# Pairing with a β-strand on a PqqD family protein

An exposed β-strand edge poses a chemical problem: its backbone groups already hydrogen-bond to water, so a binder must replace those bonds while fitting the greasy and polar side chains nearby. The site here is such an edge, on a PqqD family protein from Brevibacterium. All structures and binding changes below are a model's computed estimates for each variant, not measurements.

Target sequence: MSPHEPVKLVRADDGSGVVLSPSTGKYFQLNATAAEVLEMTLDGMTFDGVANRLAEKFPEADKAAIRQDAEAIIGDFRSRGWVTA

Starting minibinder: MSKREQFLNVHKKADEALAKRPFGVAEIALDKDENGNWYLILTVGGREIARSPPIPAREALEALKEEAEKNPLHREAIELQIEMVEEYLASQ

Predicted starting complex, target first:
């Protein structure tokens, strides 16, 4: 698979984000948690690292559920070509 | 609601859809029909949630400029869409 151009994530003060596609008339809104996960993954954090950070932020949440959610959203980012790992 | 307002309403529907989810990505795409009229499509979770009625290019341009002015987070992204419509108009 050829590498994609780096994705550009713009973060707002409230933590939400926008991903710009340089190609064609599309852009993407991310809520705060999705934007944070994308940023951590783009910075090179592993899946386990992302899941651990989310579990620290939400200590009352079920850890298995957090890992499942992180897997799904990172999978979505992969399917979009925004991340490789 | 006017067609212009429905065109702009796609952004509000994106906000609403993301508010319902702990993790969410909303895709907002601008496209043109065979008659040169422009519309927005909202896709969430791989599913089209909303689509505006198509409107003339100059009206779409005015609407996008209004939204960019009102929505600083999305301004840079909407400016890319504005450029698409401007390039189309310049080619007429």
């Amino acid at each position: 698979m050829s590498p994609h151009e780096p994705v550009k994530l713009v973060r707002a003060d409230d933590g939400s984000g926008v991903v710009l596609s340089p190609s064609t008339g599309k852009y993407f809104q991310l809520n705060a948690t999705a934007a944070e996960v994308l940023e951590m993954t783009l910075d090179g954090m592993t899946f386990d690292g992302v899941a651990n950070r989310l579990a620290e932020k939400f200590p009352e949440a079920d850890k298995a559920a957090i890992r499942q959610d992180a897997e799904a959203i990172i999978g979505d980012f992969r399917s979009r070509g925004w991340v490789t790992a | 609601m006017s067609k212009r307002e429905q065109f702009l309403n796609v952004h509000k529907k994106a906000d609403e859809a993301l508010a319902k989810r702990p993790f969410g990505v909303a895709e907002i795409a601008l496209d043109k029909d065979e008659n040169g009229n422009w519309y927005l499509i909202l896709t969430v979770g791989g599913r089209e949630i909303a689509r505006s009625p198509p409107i003339p290019a100059r009206e779409a341009l005015e609407a996008l400029k209004e939204e960019a002015e009102k929505n600083p987070l999305h301004r840079e992204a909407i400016e890319l869409q504005i450029e698409m419509v401007e390039e189309y108009l310049a080619s007429q």

The binder's first strand pairs with the target's Gly25 to Asn31, flanked by binder helices 1 and 3. Each design mutates the reference, the best binder so far, which stays in place unless a replacement is named.

## Methionine in place of Ala29

What does a longer side chain do on the pairing strand?

Prediction: Computed binding is about the same. Methionine, like alanine, lies against the target's Lys26, and its extra length finds no new partner.

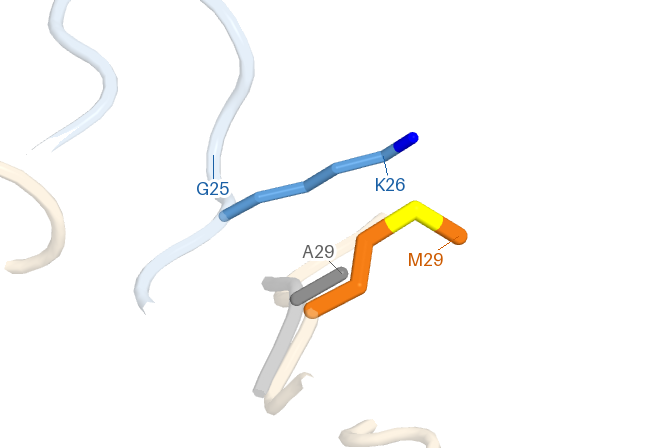
Methionine in place of Ala29, near target Gly25 and Lys26, with the old side chain gray, the new orange and target residues blue. Dashes in these pictures mark polar contacts in a single prediction; the text follows the consensus of the predictions, so the two can differ.

## Serine in place of Ile78

How does a small polar residue fare in helix 3?

Prediction: Computed binding goes down. Isoleucine rests against the target's Tyr27, whereas serine makes no lasting contact, probably leaving that ring less covered.

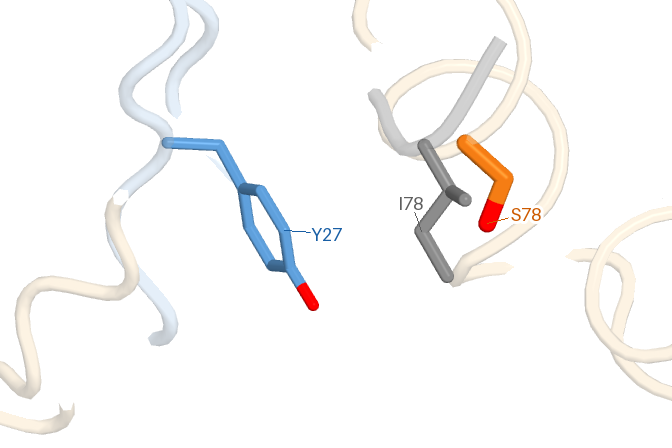
Serine in place of Ile78, with target Tyr27.

## Aspartate in place of Glu76

What follows from shortening an acid in helix 3?

Prediction: The mutation is neutral. Glutamate's salt bridge to target Lys8 and contact with target Leu20 both disappear, suggesting that they contribute little.

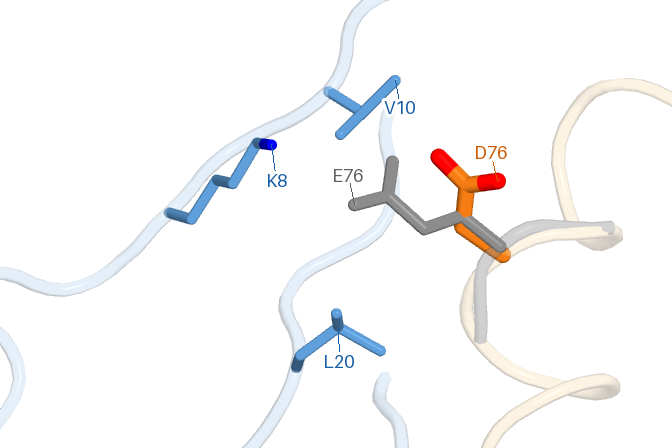
Aspartate in place of Glu76, with target Lys8, Val10 and Leu20.

## Glutamate in place of Ile28

How is a charge received mid-strand?

Prediction: Affinity is expected to be lower. Glutamate keeps isoleucine's contacts with target Tyr27 and adds hydrogen bonds to that residue and target Gln29. However, the binder's Asp15, Leu30 and Gln81 lose theirs. Partly burying a charge may disturb its neighbors.

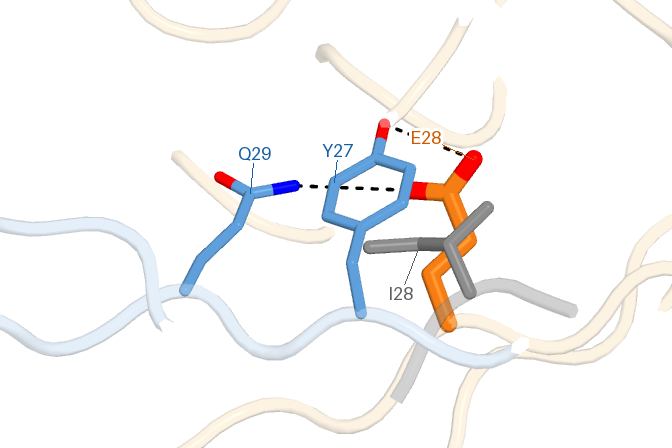
Glutamate in place of Ile28, with target Tyr27 and Gln29.

## Tyrosine in place of Asp15, valine in place of Ala77

What happens when both flanking helices gain bulk?

Prediction: The design scores below the reference. Tyrosine loses aspartate's hydrogen bond to target Gln29. Valine adds target Val18 and Leu20 to alanine's Tyr27 contact, but the strand's backbone bond to target Gly25 goes. Either mutation could be responsible.

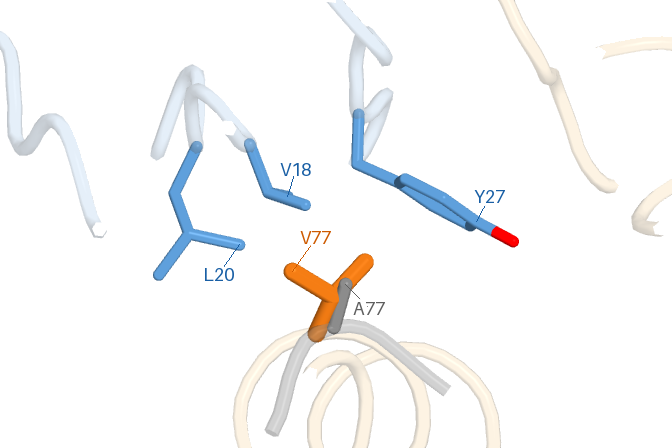
Valine in place of Ala77, with target Val18, Leu20 and Tyr27.

## Glutamine in place of Leu80

What does an amide do here on helix 3?

Prediction: Computed binding goes up, and this becomes the reference. Leucine only grazes target Ser21, while glutamine settles against target Pro22, and binder His74 gains a hydrogen bond to target Tyr27. A polar tip plausibly suits this rim of the interface.

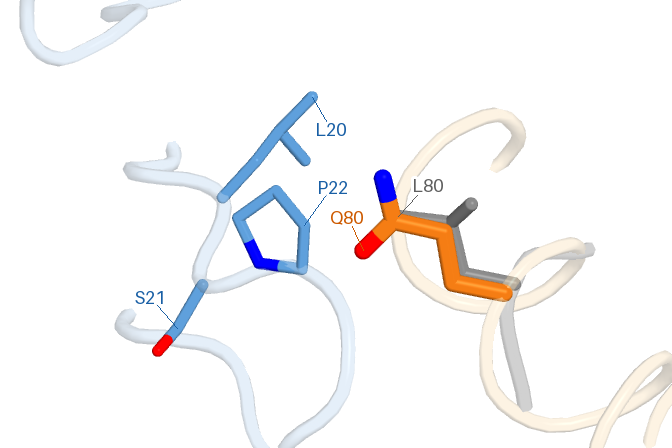
Glutamine in place of Leu80, with target Leu20, Ser21 and Pro22.

## Serine in place of Ala77

Does one added hydroxyl matter in helix 3?

Prediction: The mutation is deleterious. Serine still touches target Tyr27, as alanine does, but binder His74 loses its hydrogen bond to that residue. The hydroxyl may be costly to bury.

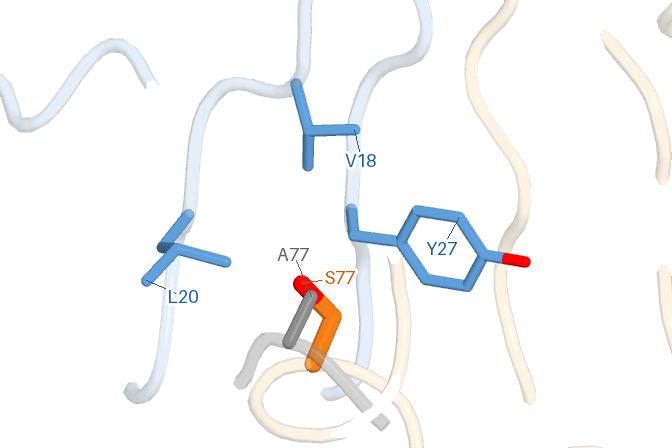
Serine in place of Ala77, with target Val18, Leu20 and Tyr27.

## Glutamine in place of His74

How does an amide compare with a ring in helix 3?

Prediction: The design scores level with the reference. Glutamine retains contact with target Val18 and Tyr27, and hydrogen-bonds to target Gln29 instead of Tyr27. Either partner seems acceptable.

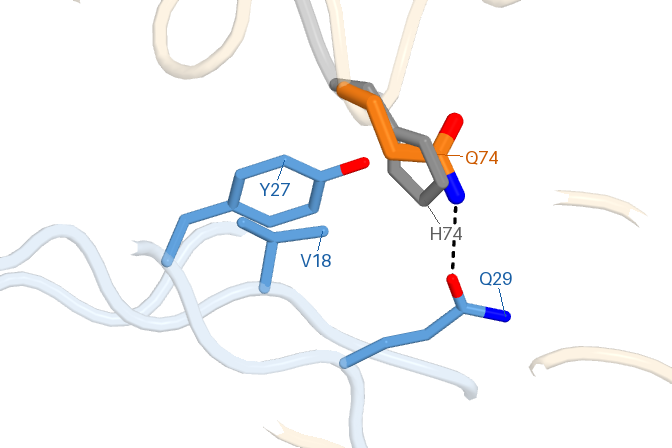
Glutamine in place of His74, with target Val18, Tyr27 and Gln29.

## Phenylalanine in place of Tyr88

What comes of removing a hydroxyl late in helix 3?

Prediction: Computed binding hardly moves. Neither ring makes lasting contact with the target.

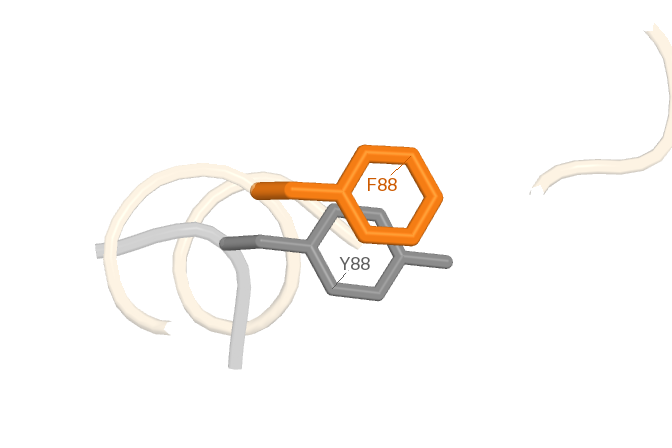
Phenylalanine in place of Tyr88, with no target residue close enough to draw.

## Phenylalanine in place of Met84

What does a ring do one helical turn earlier?

Prediction: The effect is neutral. Methionine touches target Gly25, and phenylalanine also covers target Ser23 and Thr24. This small, polar turn probably offers a ring little to bury.

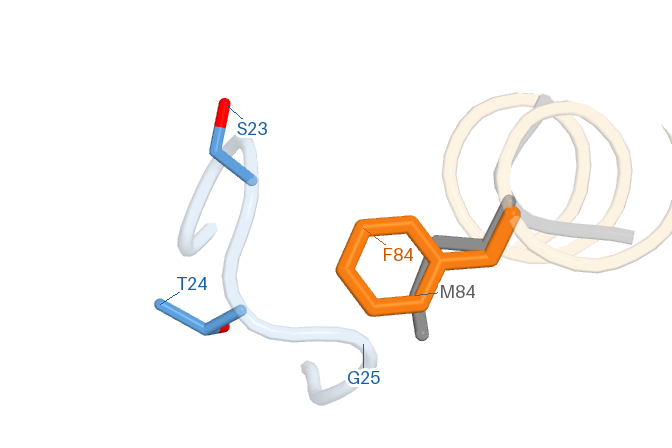
Phenylalanine in place of Met84, with target Ser23, Thr24 and Gly25.

## Valine in place of Ile28

Does one carbon fewer matter mid-strand?

Prediction: Computed binding falls. Valine keeps both the backbone bond and the packing with target Tyr27, while binder His74 switches its hydrogen bond to target Gln29. These contacts hardly explain the loss; isoleucine may simply fill the space better.

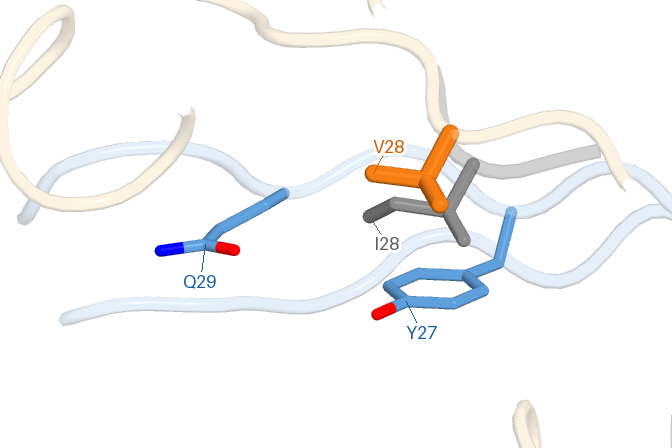
Valine in place of Ile28, with target Tyr27 and Gln29.

## Valine in place of Leu30

How does valine fare further along the strand?

Prediction: Affinity is expected to be similar. Valine preserves the backbone bond to target Gly25 and adds light contact there, so it seems an adequate nonpolar substitute.

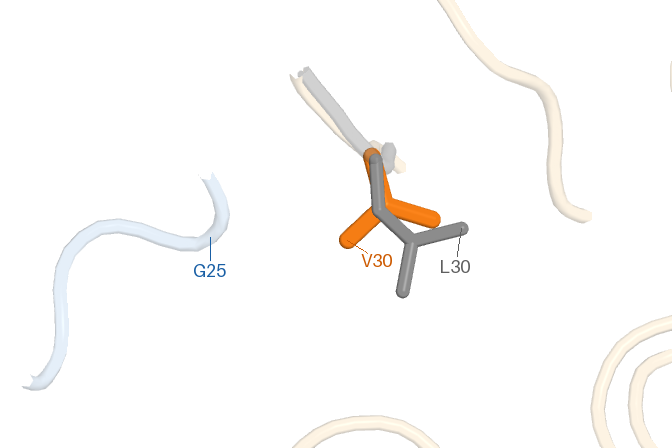
Valine in place of Leu30, with target Gly25.

## Tyrosine in place of Glu27

What happens when a strand acid becomes aromatic?

Prediction: The design scores far below the reference. Glutamate lies against target Lys26 and Phe28, forming a salt bridge with the lysine. Tyrosine abandons that bridge, reaching target Leu30 and Ile73 and hydrogen-bonding to target Asp76 and Arg80. The binder shifts, its Leu18 and Arg21 losing their original contacts, which suggests the ring cannot fit the original arrangement.

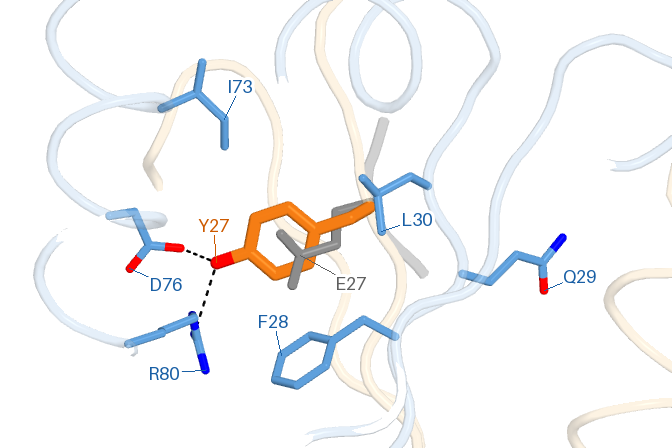
Tyrosine in place of Glu27, with the old binder overlaid on the new pose, near target Phe28, Leu30, Ile73, Asp76 and Arg80.

## Alanine in place of Val25

What does a smaller residue do at the strand's start?

Prediction: Computed binding drops. Valine nestles among target Phe28, Leu30, Arg80 and Trp82. Alanine reaches only Leu30, probably leaving a largely hydrophobic hollow underfilled.

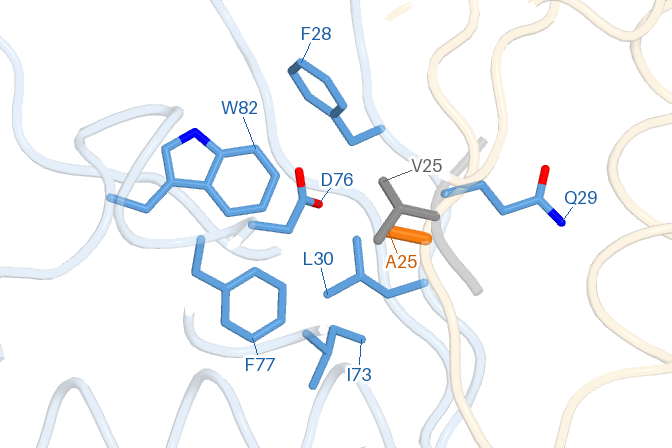
Alanine in place of Val25, with target Phe28, Leu30, Phe77 and Trp82.

## Phenylalanine in place of Trp38, leucine in place of Gln80

How do these mutations in strand 2 and helix 3 combine?

Prediction: Together they are deleterious. Neither ring at 38 holds contact with the target. Leucine touches target Leu20 as well as Pro22, but binder His74 loses its hydrogen bond and Met84 its contact. This fits the earlier preference for glutamine, though position 38 may contribute.

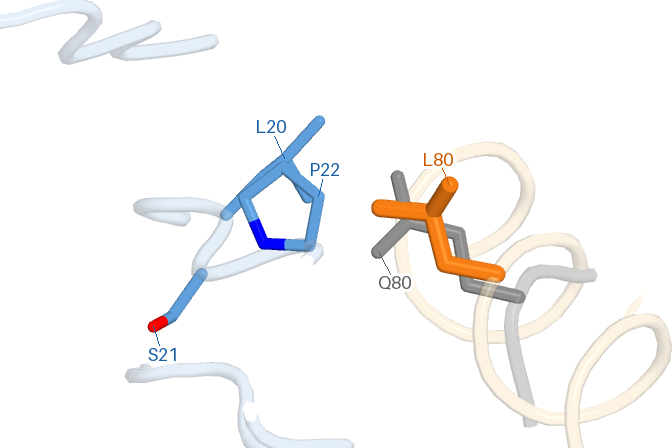
Leucine in place of Gln80, with target Leu20, Ser21 and Pro22.

## Glutamine in place of His11

What does an amide do in helix 1?

Prediction: Computed binding holds steady. Glutamine keeps histidine's hydrogen bond to target Tyr27 and adds one to target Gln29, perhaps merely replacing a bond to water.

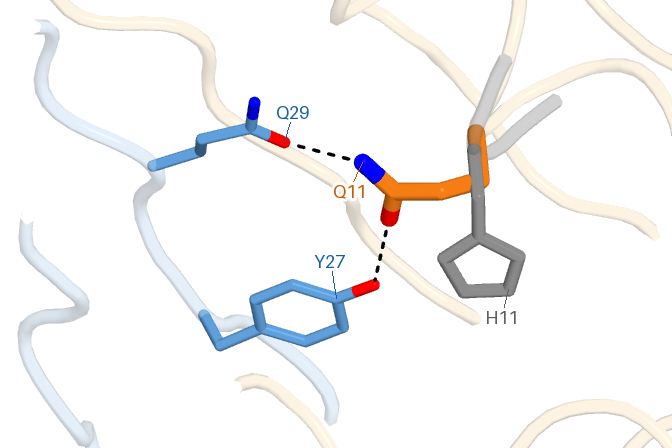
Glutamine in place of His11, with target Tyr27 and Gln29.

## Asparagine in place of Leu30

How does a polar residue fare at this strand position?

Prediction: Modelled affinity is lower. The backbone bond to target Gly25 survives, though binder His74's bond to target Tyr27 does not. Asparagine is more polar than leucine or valine and favors strands less, which may be the cause.

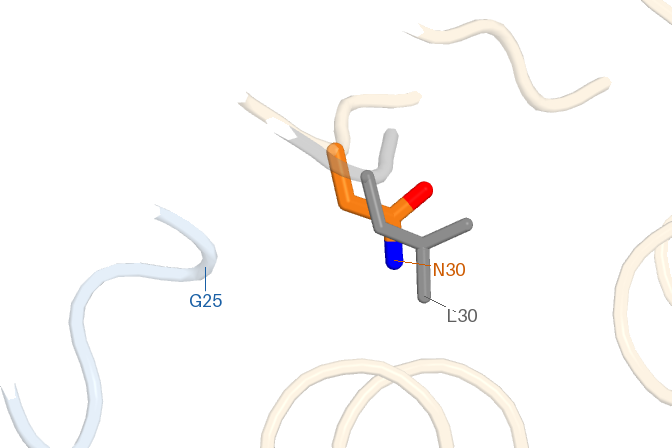
Asparagine in place of Leu30, with target Gly25.

## Phenylalanine in place of His11, isoleucine in place of Arg21

What follows when helix 1 and the next loop become greasier?

Prediction: The design scores above the reference and replaces it. Phenylalanine trades histidine's hydrogen bond for packing against target Tyr27, and isoleucine keeps arginine's backbone bond to target Asn31. Binder Glu27 loses its salt bridge, so that bridge appears dispensable. Ring packing may help, but the two mutations' effects cannot be separated.

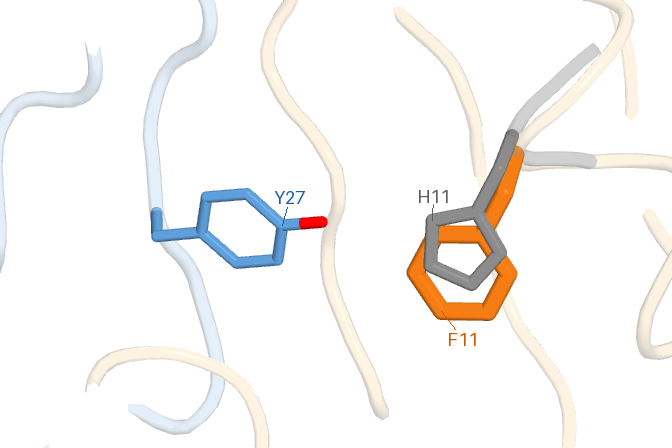
Phenylalanine in place of His11, with target Tyr27.

## Phenylalanine in place of Pro22

What happens when the binder's loop exchanges proline for an aromatic?

Prediction: The mutation is beneficial and is carried forward. Proline only brushes target Asn31 and Thr33. Phenylalanine makes backbone hydrogen bonds to both and meets target Phe58, while binder Phe23 gains contact with target Ala34. A freer backbone and added nonpolar burial probably both help.

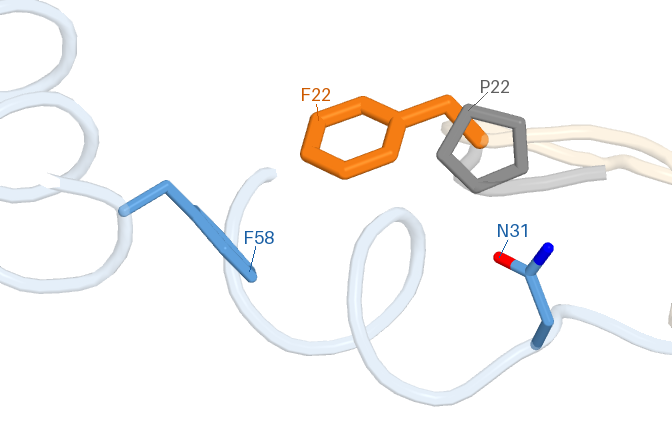
Phenylalanine in place of Pro22, with target Asn31 and Phe58.

## What this target wants

The best design carries Phe11, Ile21, Phe22 and Gln80, and its predicted binding is far above that of the starting binder.

Final sequence: MSKREQFLNVFKKADEALAKIFFGVAEIALDKDENGNWYLILTVGGREIARSPPIPAREALEALKEEAEKNPLHREAIEQQIEMVEEYLASQ

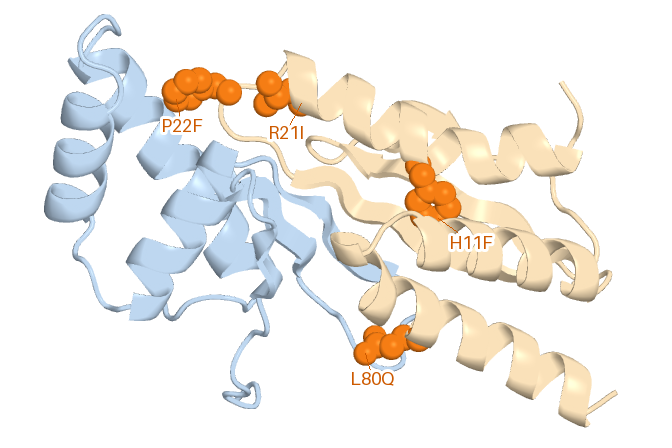
The final complex, with the target pale blue, the binder pale orange and mutated side chains as orange spheres.

The predictions favor a paired strand spanning binder positions 24 to 30, with nonpolar side chains fitted around it. Binder Val25 fills the hollow by target Phe28 and Trp82, while binder Ile28, Ala77 and Ile78 surround target Tyr27, joined by Phe11. In the binder's loop, Phe22 reaches target Phe58, and Phe23 lies among target Val37, Leu54 and Ile73. Binder position 80 prefers glutamine to leucine, and 30 accepts leucine or valine.

On the binder, they disfavor shrinking 25 or 28, a charge at 28, serine at 77 or 78, asparagine at 30 and, above all, tyrosine at 27. Positions 29, 74, 76, 84 and 88 tolerate the substitutions tried. Extra contacts alone are a poor guide, especially when they displace existing ones.